The target is a carrier domain-containing protein from Alkalilimnicola ehrlichii, and the sequence used may represent only one of its domains.

Target sequence: MYVAPRNPTEERIAALWQELLNVEKVGVYDNFFQVGGNSLIASRLLYRIHDVFEVELPLSQLFEATTVAAIAEMVEEQILREVDALSEHEAEALVD

The site was mostly helical, taking in Pro8 and Arg12, the stretch from Asp51 to Glu54, and a helix bearing Glu73, Glu76 and Glu77 followed by the hydrophobic Ile79, Leu80 and Val83. The binder was a nanobody, numbered here sequentially rather than by an antibody scheme.

Starting nanobody: QVQLVESGGRLVQTGGSLRLSCAASGDTSSIIAEGWFRQAPGKEREFVAAIFVYSGRTYYADSVAGRFTISRDNAKNTVALQMNSLKPEDTAIYYCAALALSSTGKLSRYWGQGTQVTVSS

This is the structural model for those sequences.
């Protein structure tokens, strides 16, 4: 059953899949490896995600979270983690 | 493409409360997250609070957790920061920030002009 992207993060990730897999339509619950993905294309996807969102996701996570919806959630969580890590680092450095 | 305008900064006494507001305009449908940063004189800008538009998830810096609350009015495209139990160390210029994502571009960060909050002893 097709479910269209529901927010800008899902929309952008679906667009990346469309480009990389050369498909016209991607539902947010479509499985990356069932719609033509493989490990090489997965590596290209993670590079594009880093380029677009400035976050790093390990390839192993893509094999566990194989849908646009799951990847979008991981991307937003990683954005939050990176902001949090920077703030805590700078706060600790300013102990005095 | 996104413009942010803060308001509400002023002088308050220690222990007081203050509510900051940030109005977003332009391509507001592209916004995925909004937040507040602050910069005290002689210090680097630091994170205060954030809210993700579609999940509603919030996050706070340890220094303000339990005292500050971020909220968003989706209908008005405004985000607010309720600041309670204010301390002199909360004195800073507070900046509204937004993360926006266009259909074809990269994640973009936008900043407001800042609003001064001064907490007197």
């Amino acid at each position: 059953m097709y479910v269209a992207p529901r927010n800008p993060t899902e929309e952008r990730i679906a667009a990346l899949w469309q480009e990389l897999l050369n498909v016209e339509k991607v539902g947010v619950y479509d499985n990356f490896f069932q719609v033509g993905g493989n490990s090489l294309i997965a590596s290209r996807l993670l590079y594009r995600i880093h380029d677009v969102f400035e976050v790093e996701l390990p390839l192993s996570q893509l094999f566990e979270a194989t849908t646009v919806a799951a990847i979008a959630e991981m991307v937003e969580e990683q954005i939050l983690r990176e902001v949090d890590a920077l703030s805590e680092h700078e706060a600790e450095a300013l102990v005095d | 493409q996104v413009q942010l305008v803060e308001s509400g900064g002023r002088l308050v006494q220690t222990g007081g409360s203050l509510r900051l507001s940030c109005a977003a305009s332009g391509d507001t449908s592209s916004i995925i997250a909004e937040g507040w940063f602050r910069q005290a004189p002689g210090k680097e800008r630091e994170f205060v609070a954030a809210i993700f538009v579609y999940s509603g998830r919030t996050y706070y810096a340890d220094s303000v957790a339990g005292r500050f609350t971020i909220s968003r009015d989706n209908a008005k495209n405004t985000v607010a920061l309720q600041m309670n139990s204010l301390k002199p160390e909360d004195t800073a210029i507070y900046y509204c920030a937004a993360l926006a994502l266009s259909s074809t571009g990269k994640l973009s960060r936008y900043w407001g002009q800042g609003t001064q909050v001064t907490v007197s002893s």

All structures and outcomes described here were computed, and no affinity was measured.

The first variant was G105W, at a CDR3 glycine that made a backbone hydrogen bond to the target's Arg12. It gave a predicted loss against the starting design. The tryptophan kept that bond and lay against Arg12, but the binder's Leu101 and Thr104 lost their contacts with the arginine, and its Lys106 left the target's Val52. The bulky ring probably unsettled the surrounding loop.

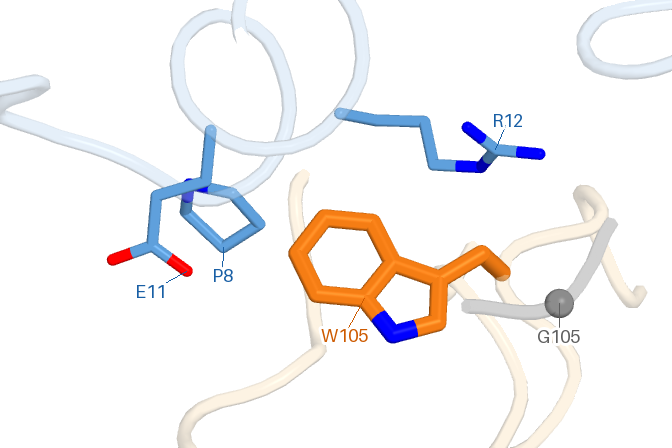
G105W near the target's Pro8, Glu11 and Arg12, with the old side chain in gray, the new one in orange and target residues in blue. Dashes in these pictures mark polar contacts in a single prediction; a bond that most other predictions lack is treated as absent in the text.

Y54V replaced a CDR2 tyrosine that rested on the target's Asn7 and Pro8. The predicted loss was large, and the complex could no longer be modelled reliably. A short, branched side chain presumably could not reach the same surface and offered no polar contact in exchange.

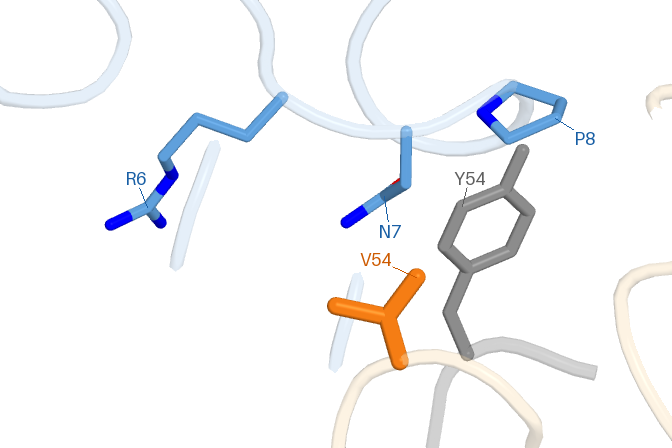
Y54V beside the target's Arg6, Asn7 and Pro8.

F52R+Y54S+R57S changed the same tyrosine along with Phe52, which lay against the target's Glu76 and Leu80, and Arg57, which paired with Glu77 and touched Leu80. This produced a predicted gain and became the best design so far. Arg52 kept the phenylalanine's packing and formed salt bridges with Glu73, Glu76 and Glu77, while Ser54 hydrogen-bonded to Glu76 and Ser57 had no stable partner. The binder's Tyr59 also gained a hydrogen bond to Glu77, and its Leu107 reached Ile79. A long cation and a small hydroxyl plausibly suited the acidic helix, although no mutation can be credited separately.

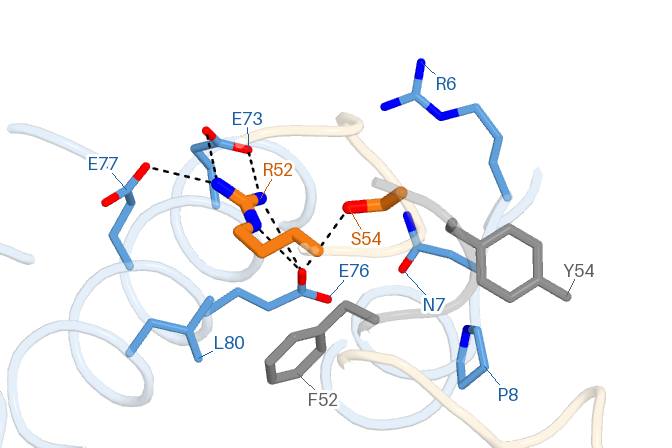
F52R and Y54S with the target's Asn7, Pro8, Glu73, Glu76, Glu77 and Leu80.

S103G removed a CDR3 side chain that had no consistent contact with the target. The prediction was essentially unchanged, and the serine stayed. Glycine found no partner either, so there was apparently little at stake.

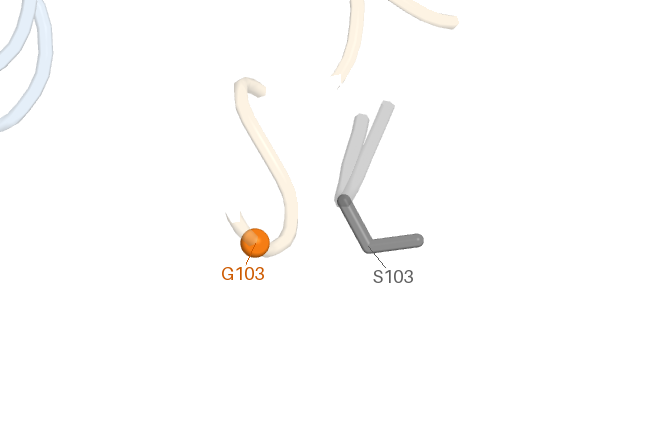
S103G, with no target residue near enough to be drawn.

G105M+R109K+Y110H altered the glycine bonded to Arg12, an arginine that packed against and paired with the target's Glu90, and a tyrosine with no regular contact. A large predicted loss followed, with no dependable binding mode. Crowding at position 105 would agree with the tryptophan result, but the other mutations could also have been responsible.

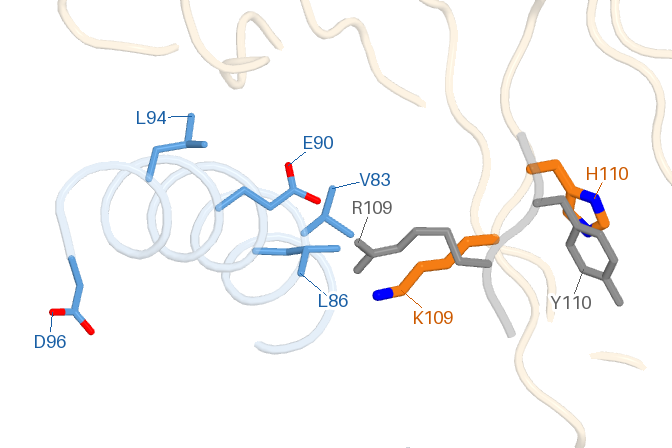
R109K and Y110H near the target's Val83, Leu86, Glu90, Leu94 and Asp96.

In CDR1, I32F replaced an isoleucine that sat against the target's Pro8. This brought a large predicted loss, and the model could not place the nanobody with confidence. The rigid ring may have been too big for the space between Pro8 and the acidic helix.

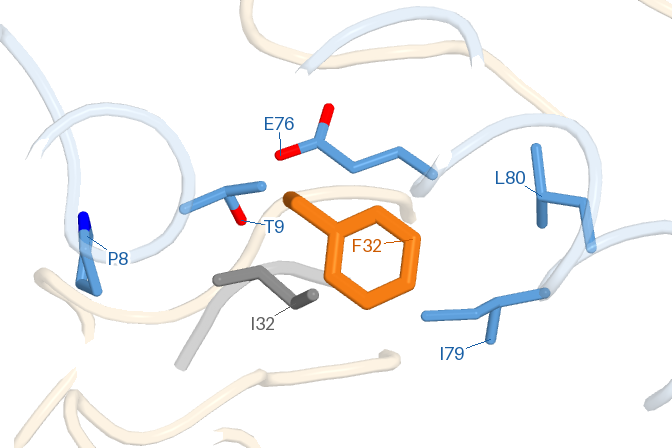
I32F among the target's Pro8, Thr9, Glu76, Ile79 and Leu80.

A33V enlarged the neighbouring alanine, which only grazed the target's Leu80. The result was a predicted gain, and valine was carried forward. It made light contact with both Ile79 and Leu80, and the binder's Lys106 settled against Asp51, though the Tyr59 hydrogen bond to Glu77 and the Arg109 salt bridge to Glu90 disappeared. A little more hydrophobic volume probably filled space beside the helix.

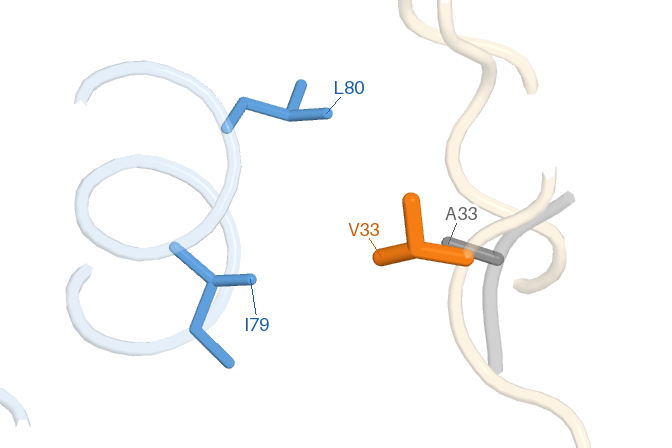
A33V beside the target's Ile79 and Leu80.

L99Y+S103W+T104Y put aromatic rings into CDR3. Leu99 had brushed the target's Ile79, Ser103 by now made a backbone hydrogen bond to Arg12, and Thr104 lightly touched the same arginine. There was no appreciable predicted change, and the mutations were not kept. Tyr99 lay against Val83 and Leu86, Trp103 had no lasting contact, and Tyr104 only skimmed Arg12. The added packing may have been offset by the lost hydrogen bond.

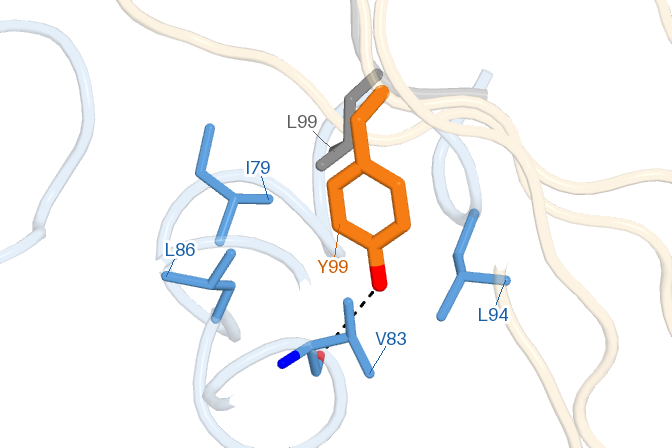
L99Y with the target's Ile79, Val83, Leu86 and Leu94.

S108A removed the hydroxyl from a CDR3 serine with no persistent target contact. It yielded a predicted gain and became the best design so far. Alanine had no partner either, but the interface shifted: the binder's Ile32 moved from Pro8 to Glu76, Val33 sat more firmly on Ile79, Tyr59 reached Arg81, and Lys106 lost its packing against Asp51. An effect on loop shape is possible, but the contacts do not reveal the cause.

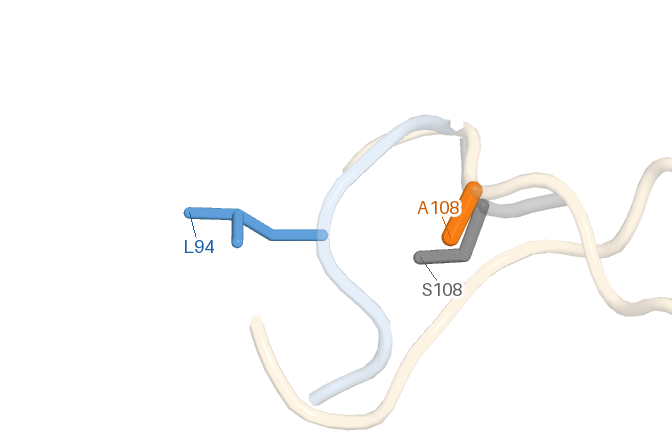
S108A near the target's Leu94.

L107R replaced a CDR3 leucine that nestled against the target's Phe53 and Ile79 and made a backbone-to-backbone hydrogen bond with Val52. The outcome was a large predicted loss. Arginine preserved that bond, added another to the Phe53 backbone and formed a salt bridge with Glu54, but the hydrophobic packing was gone. Among other shifts, the binder's Val33 lost its packing on Ile79 and Ile32 returned to Pro8. The new polar contacts apparently could not make up for leucine's fit against a nonpolar patch.

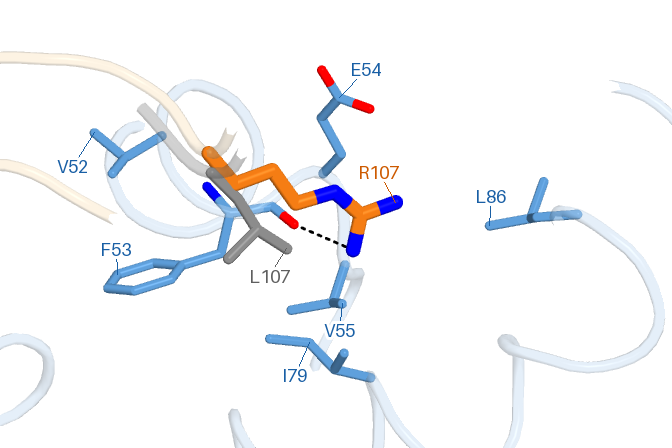
L107R among the target's Val52, Phe53, Glu54, Ile79 and Leu86.

S103G was then tried in the current background, where the serine again lacked a stable partner. The prediction stayed level and the mutation was left out. Glycine remained unengaged, as it had before.

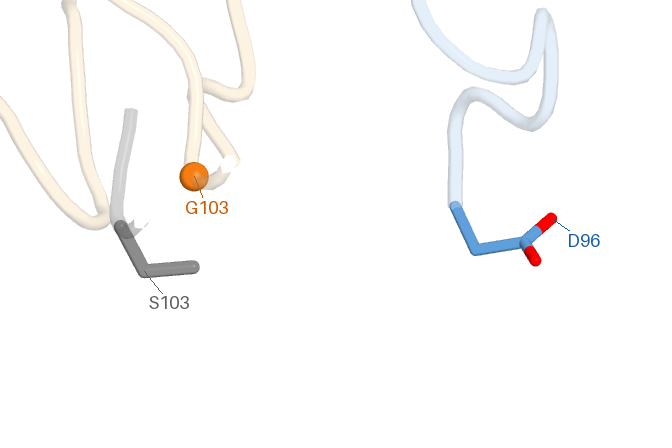
S103G near the target's Asp96.

T104R put a positive charge in place of a threonine that by this stage had no consistent target contact. Neither a predicted gain nor a loss emerged, so threonine remained. The arginine found no steady partner, suggesting that charge alone did little even on this acidic target.

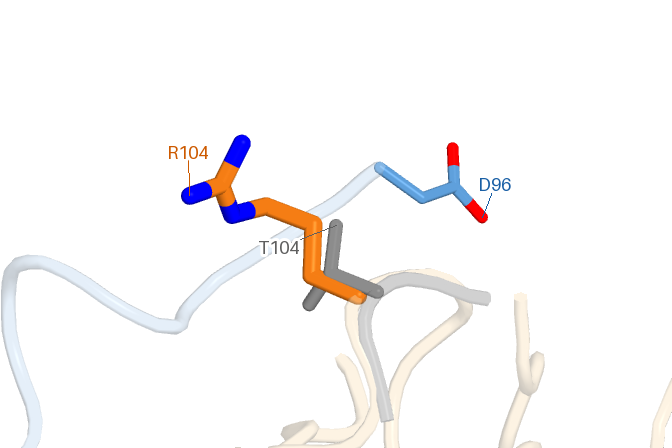
T104R near the target's Asp96.

I31S+S103G+T104R combined those two mutations at unengaged positions with one at a CDR1 isoleucine that just brushed the target's Pro8. The variant was predicted to be about equal to the best design so far and was set aside. Ser31 still grazed Pro8, positions 103 and 104 stayed free, and the binder's Arg109 gained a hydrogen bond to the Leu86 backbone. All the mutated positions seemed peripheral.

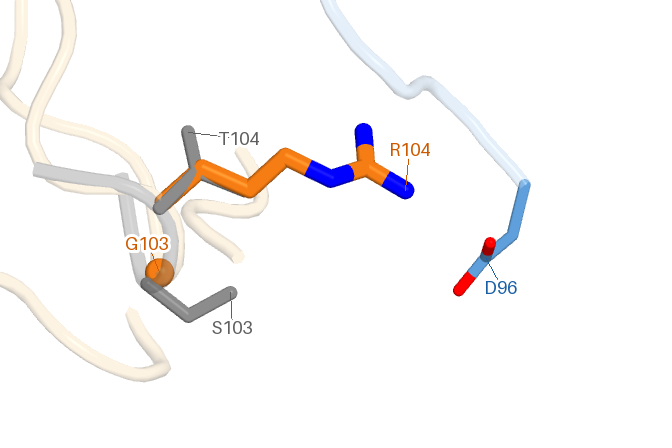
T104R and S103G near the target's Asp96.

I31S alone shortened the isoleucine at the edge of the target's Pro8. It made no real difference to the prediction and was not adopted. Serine kept the glancing contact, while the binder's Leu99 reached Val83 and its Arg109 paired with Glu54. The isoleucine had probably contributed little.

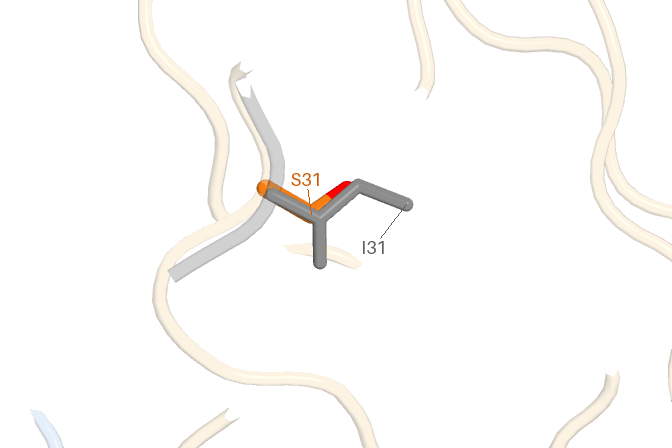
I31S, with no target residue close enough to be shown.

S30A changed the adjacent serine, also in slight contact with the target's Pro8. The predicted effect was neutral, and serine was retained. Alanine touched Pro8 just as lightly, so the hydroxyl seemed dispensable. Elsewhere, the binder's Phe37 met Asp84, Ala50 met Val83 and Arg109 bonded to the Leu86 backbone, without evident benefit.

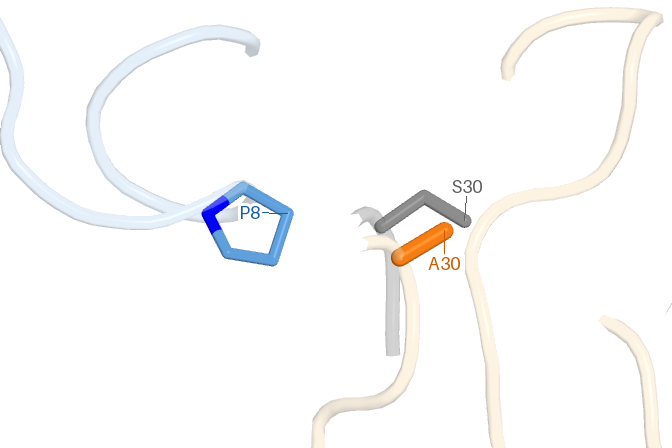
S30A beside the target's Pro8.

R52K+S103N+G105K replaced the arginine that bridged the target's Glu73, Glu76 and Glu77, the unengaged Ser103, and the glycine bonded to Arg12. The predicted loss was large. Lys52 held Glu76, Glu77 and Leu80 but missed Glu73, Asn103 had no stable partner, and Lys105 kept the backbone bond. The binder's Ser57 also lost a hydrogen bond it had acquired to Glu77, Val33 lost its packing on Ile79, and Ile32 slipped back to Pro8. Lysine's smaller charged group at 52, or bulk and positive charge beside Arg12, could explain this, but the variant did not separate them.

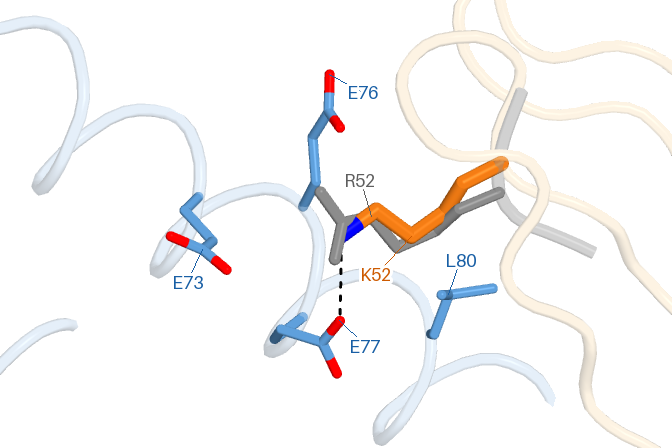
R52K with the target's Glu73, Glu76, Glu77 and Leu80.

The best design overall carried A33V+F52R+Y54S+R57S+S108A. It represented a large predicted gain over the start, and its interface was modelled with confidence.

Final nanobody: QVQLVESGGRLVQTGGSLRLSCAASGDTSSIIVEGWFRQAPGKEREFVAAIRVSSGSTYYADSVAGRFTISRDNAKNTVALQMNSLKPEDTAIYYCAALALSSTGKLARYWGQGTQVTVSS

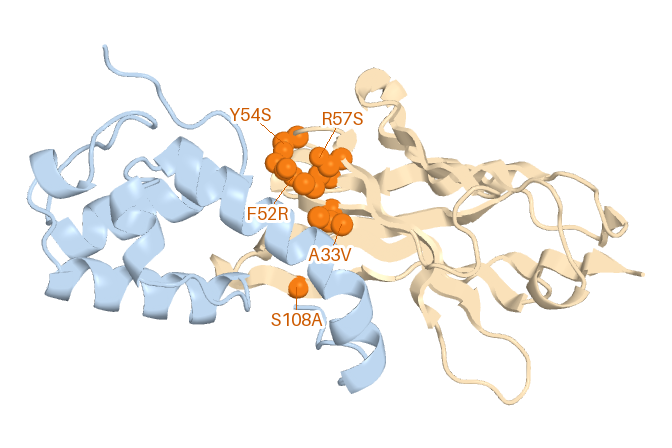
The final complex, with the target in pale blue, the binder in pale orange and side chains that differ from the start as orange spheres.

For this target, the predictions favor a binder that meets the glutamates with well-placed polar groups and covers the adjacent hydrophobic surface with aliphatic side chains of modest size. In CDR2, that means Arg52 against the target's Glu73, Glu76 and Glu77, with Ser54 and Ser57 supplying hydrogen bonds, a combination supported as a set. The binder's Ile32, Val33 and Leu107 cover the target's Phe53 and Ile79, while its Leu101 rests on Pro8, Arg12 and Phe53. Its framework Phe37 and Phe47 lie on Val83, Tyr59 on Leu80 and Arg81, and Lys106 pairs with Asp51, although these residues and Leu101 were never varied.

The predictions also favor glycine at binder position 105, whose backbone bonds to the target's Arg12, and alanine over serine at 108. Positions 30, 31, 103 and 104 tolerated change without predicted benefit. The changes to avoid are an aromatic ring at 32, a bulky side chain at 105, valine in place of the starting tyrosine at 54, and a charged residue at 107, even one that gains a salt bridge.